Designing a minibinder against a Bacteroidota cytochrome c

The target is cytochrome c from Bacteroidota: MAFACGGRAENNKPVDSSPKFTQYYNQGEQLYQKYCSNCHQKDGAGLGRVYPPLNVSDYMDNHFNDVICLMRNGKKGELTVNNVNFHQPMPGIPALTDLEIAEIATYIYNTWSHQRGIVEVKEASMILNACPPSE

The starting minibinder is: MSKFEELASEFKRLIKSGTDKEIELALAEMWDYAEKISGEESEEMKLVPKLFQYYKNRDYEKILKALA

All structures and binding changes here are computed predictions, not laboratory measurements.

The binder with E29Y is predicted to roughly match its parent, meaning the best design so far. E29, on the binder's second helix, lies against target K122 and forms a salt bridge with it. Tyrosine keeps the packing without the charge pairing, while binder K21 gains a hydrogen bond to target S125. The bridge appears dispensable, but the swap is not kept.

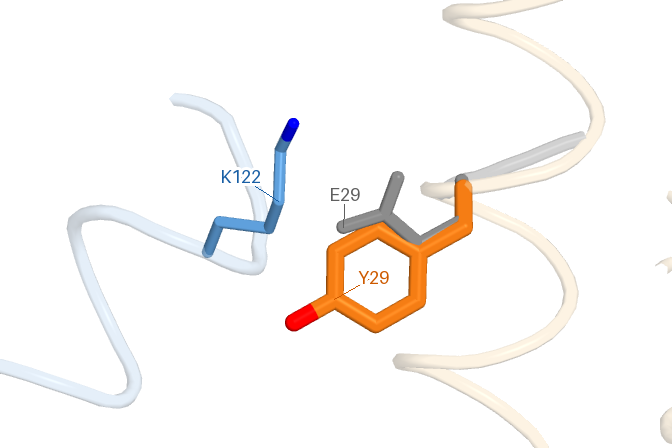
E29Y beside target K122, with the old side chain gray, the new one orange and the target blue. In every panel, a dashed line is a polar contact in that particular model; some don't hold up in repeat predictions, and the text doesn't count them.

Put simply, A28V with E40Q makes the modelled binder stick far less tightly. On the second helix, valine touches target V121 where alanine touched K122, and neighbouring binder E29 loses its hold on K122. Loop position 40 has no lasting target contact either way. Crowding by the branched valine is the likelier cause, though the swaps are not separated.

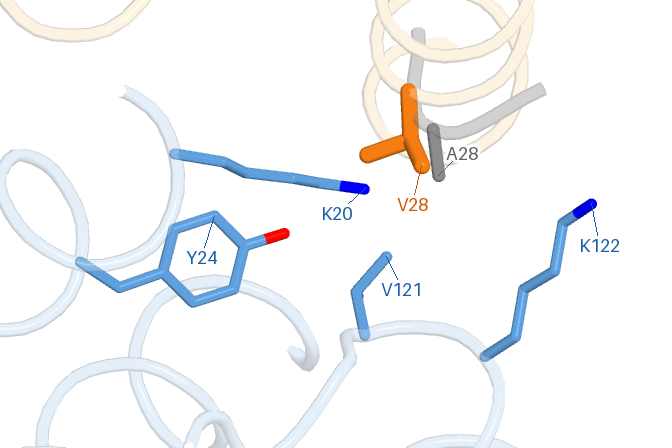
A28V among target K20, Y24, V121 and K122.

What E29R does to predicted binding is leave it about as is. Arginine gives up both the packing and the salt bridge with target K122 and finds no stable replacement. Since even a charge reversal is tolerated, E29 probably contributes little. The parent stays.

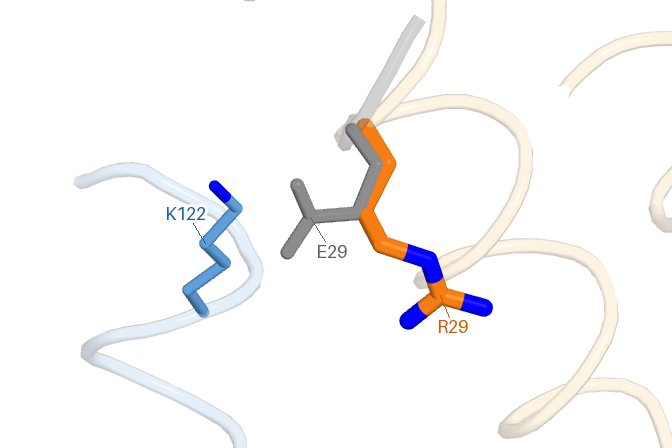
E29R beside target K122.

Under K56Y, computed affinity goes down. K56, on the binder's third helix, rests against target Q27 and E103 and pairs with the charge of E103. Tyrosine still touches both and reaches target L99, but a hydrogen bond replaces the salt bridge, and binder A28, E29 and F52 each lose some packing. The added ring apparently cannot repay those losses.

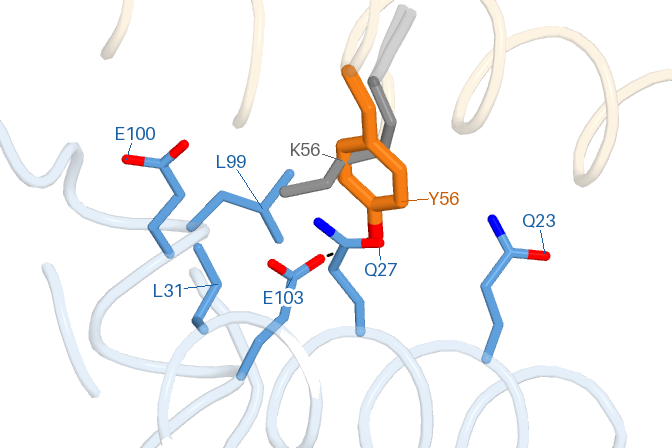
K56Y with target Q27, L99 and E103.

Once L25H and E29D are in the sequence, affinity is expected to be higher. On the second helix, leucine touched only target K122, whereas histidine fits against V121 as well and hydrogen bonds to target S125. The shorter D29 keeps the bridge to K122 without the packing, and binder A28 and D32 lose contacts with that lysine. Histidine's polar ring plausibly suits this partly polar patch, although neither swap is tested alone. This mutant becomes the parent.

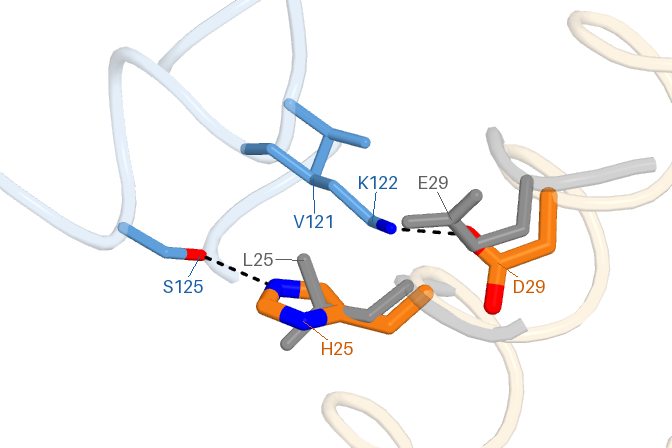
L25H and E29D with target V121, K122 and S125.

Against the target, the A28S form is predicted to perform better than the parent. Alanine now only grazes target V121 and K122, while serine's hydroxyl makes a hydrogen bond to target K20. Binder E35 trades its salt bridge with K20 for a bond to that residue's backbone, and binder P49 loses its backbone bond to target Q23. Serine seems to supply a polar partner while taking little room. The swap is carried forward.

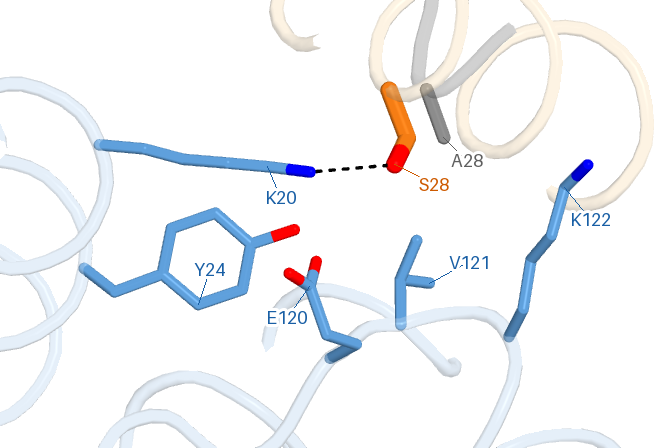
A28S among target K20, V121 and K122.

The binder with E24R and D29R falls far short of the parent in prediction. It cannot be placed reliably on the target, so only the old contacts offer clues. Binder E24 lay against target L99 and hydrogen bonded to its backbone and to target T97, while D29 paired with target K122. Arginine cannot accept hydrogen bonds as glutamate does. Its earlier tolerance at position 29 points suspicion at E24R, without proving the case.

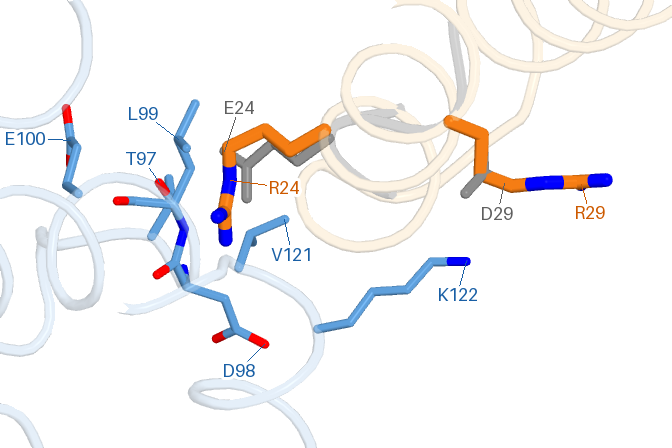
E24R and D29R laid onto the parent's pose, near target T97, L99 and K122.

Put simply, E35L with K56Q is expected to loosen the binder's grip. Leucine, on the second helix, loses the glutamate's contact with target P19 and its bond to the K20 backbone. Glutamine stays against target Q27 but offers E103 a hydrogen bond in place of a salt bridge. Either loss could matter, and a new bridge from binder R58 to target E100 does not appear to compensate.

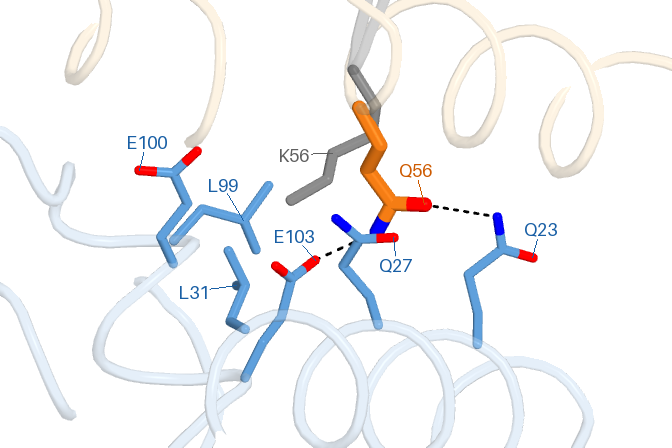
K56Q with target Q27, E100 and E103.

What H25K and E40I do to modelled binding is weaken it greatly. Lysine keeps none of histidine's contacts with target V121, K122 and S125, perhaps because K122 repels it. In the loop, isoleucine touches target P19, as glutamate does in the parent. The contacts therefore suggest position 25 as the problem, despite a new salt bridge from binder K21 to target D98.

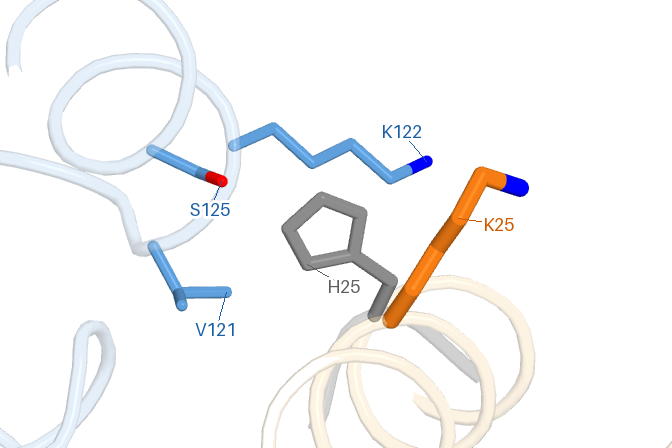
H25K with target V121, K122 and S125.

Under W31D and K56N, predicted affinity drops sharply. W31, on the second helix, spreads its broad ring over target P19, K20 and Q23. Of these, aspartate keeps only K20, forming a salt bridge but also sitting near the like charge of target E120. Asparagine reduces the bridge with target E103 to a hydrogen bond, and binder H25 loses its contacts. Salt bridges appear elsewhere, yet seem a poor substitute for the lost fit. The blame cannot be divided between the swaps.

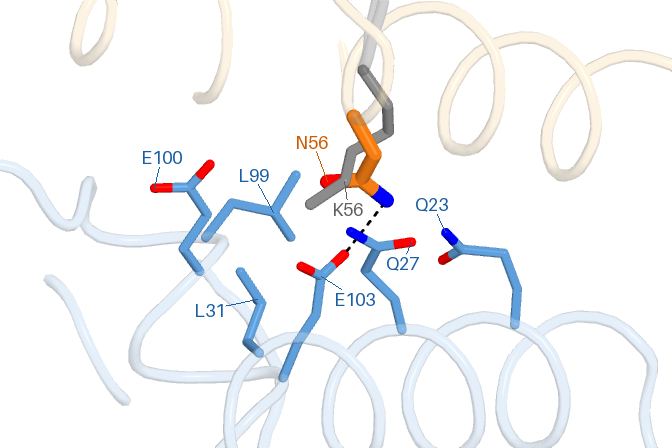
K56N with target Q27 and E103.

Once K56R is in the sequence, computed affinity is lower. Arginine preserves the salt bridge with target E103, but leans on target Q23 and Q27 instead of Q27 and E103. Binder E35 and Q53 lose hydrogen bonds to target K20 and Q23, respectively. Positive charge alone is apparently not enough, and lysine's slimmer shape may matter too.

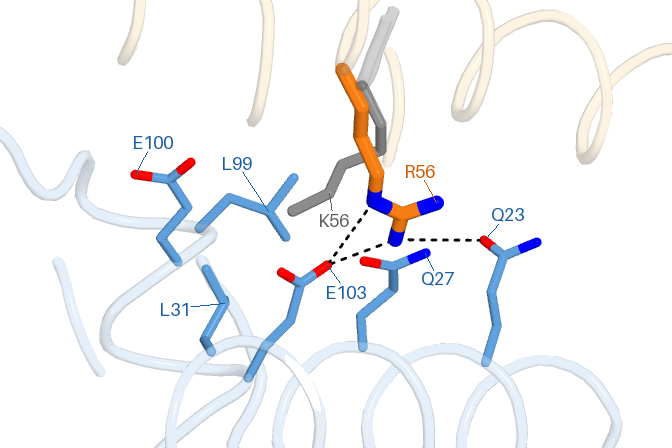
K56R with target Q23, Q27 and E103.

Against the target, the S28R form is predicted to fare far worse than the parent. Serine hydrogen bonded to target K20, while the arginine mutant has no dependable bound arrangement to inspect. A long, positive side chain probably crowds this spot and repels K20. Crowding would also fit the earlier valine result.

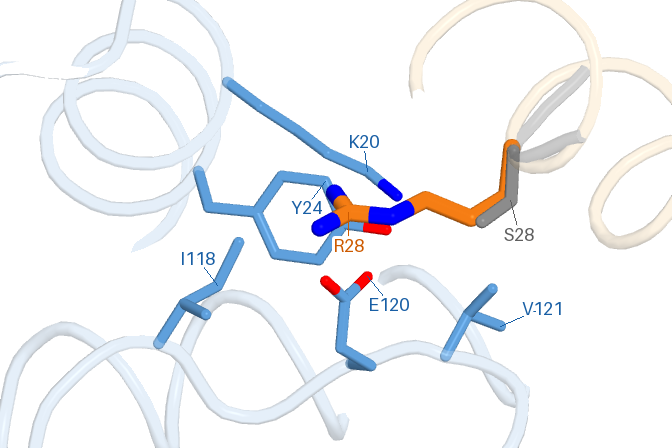
S28R laid onto the parent's pose, near target K20, Y24, E120 and V121.

The binder with F52Y is predicted to outbind the parent. On the third helix, tyrosine retains phenylalanine's packing against target Q23, Y24 and L99, and its hydroxyl adds a hydrogen bond to target E103. That addition seems to outweigh the loss of binder M45's contact with target P19 and binder Q53's bond to target Q23. This mutant is the new parent.

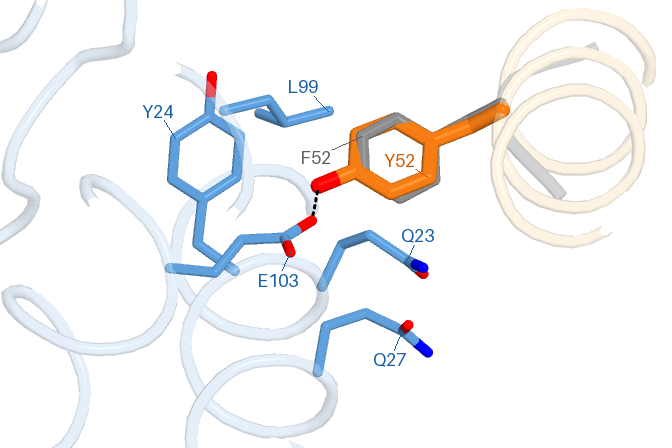
F52Y among target Q23, Y24, L99 and E103.

Put simply, Y52N makes the modelled binder hold on less tightly. Asparagine touches only target Q23, giving up Y24, L99 and the bond to E103. Binder E35 and M45 pick up some packing elsewhere, but a short polar side chain seems unable to span the surface that tyrosine covers.

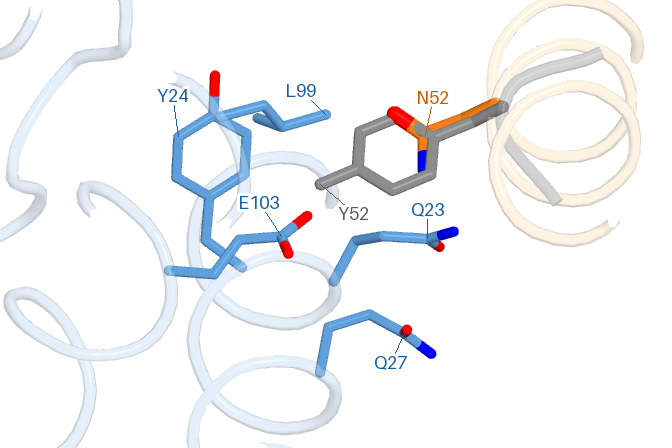
Y52N among target Q23, Y24, L99 and E103.

What Y52W does to predicted binding is weaken it severely. Tryptophan still covers target Q23, Y24 and L99 but makes no bond to E103, and binder E35 loses hold of target P19 and K20. Phenylalanine also lacked the E103 bond, so the bulkier ring may carry an extra cost by disturbing the surrounding fit.

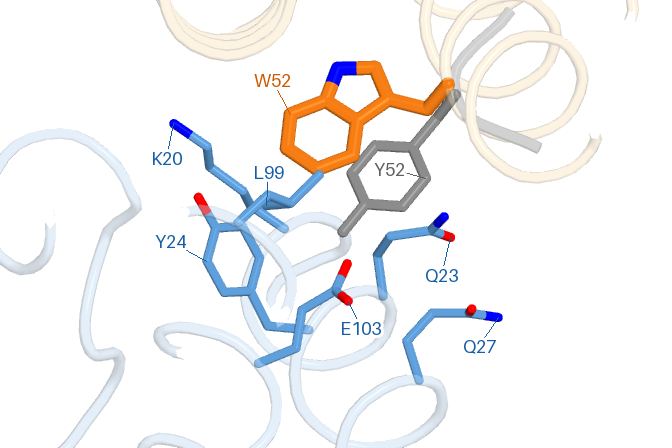
Y52W among target K20, Q23, Y24, L99 and E103.

Under K21H, computed affinity falls steeply. The lysine, on the second helix, only brushes target D98 and S125. Histidine gains a hydrogen bond to D98, and binder Q53 regains one to target Q23. These contacts do not explain the loss.

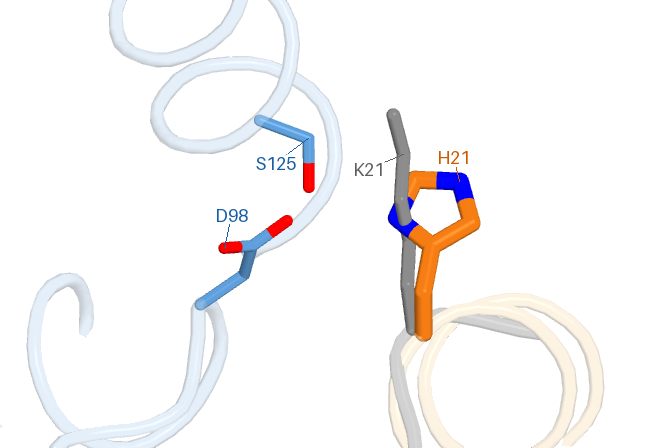
K21H with target D98 and S125.

Once Y52L is in the sequence, affinity is expected to be much lower. Leucine keeps target Q23 but loses Y24, L99 and the bond to E103. Binder E40, Q53 and Y55 also lose contacts, although M45 regains target P19. Hydrophobicity alone does not seem to replace the reach of a flat ring.

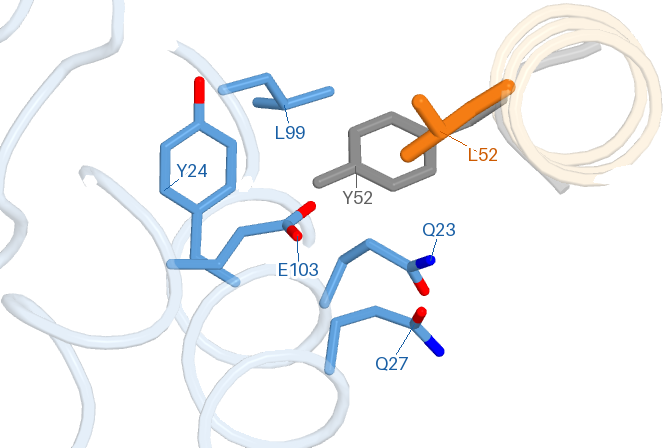
Y52L among target Q23, Y24, L99 and E103.

The best design carries L25H, A28S, E29D and F52Y, and is predicted to bind far better than the start, with a confidently modelled interface. Its sequence is: MSKFEELASEFKRLIKSGTDKEIEHALSDMWDYAEKISGEESEEMKLVPKLYQYYKNRDYEKILKALA

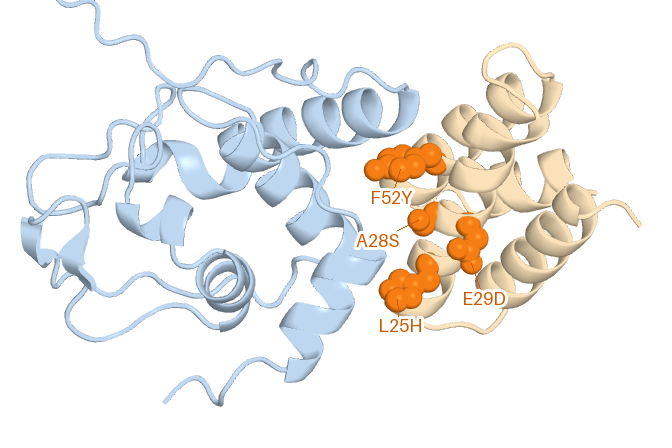
The final complex, with the target pale blue, the binder pale orange and the side chains changed from the start as orange spheres.

The predictions favor a binder whose second and third helices combine close packing with well-placed polar groups. On the third, they prefer tyrosine at 52, covering target Q23, Y24 and L99 while bonding to E103, and lysine at 56, pairing with that same glutamate. On the second, they prefer a small serine at 28 for target K20. With less certainty, because the evidence comes from paired swaps, they favor histidine at 25 for target V121, K122 and S125, tryptophan at 31 over target P19, K20 and Q23, and glutamates at 24 and 35 bonding to the target's backbone.

Binder position 29 looks tolerant. Elsewhere, the predictions argue against bulk at 28, histidine at 21, tyrosine or arginine at 56, and either enlarging or removing the ring at 52.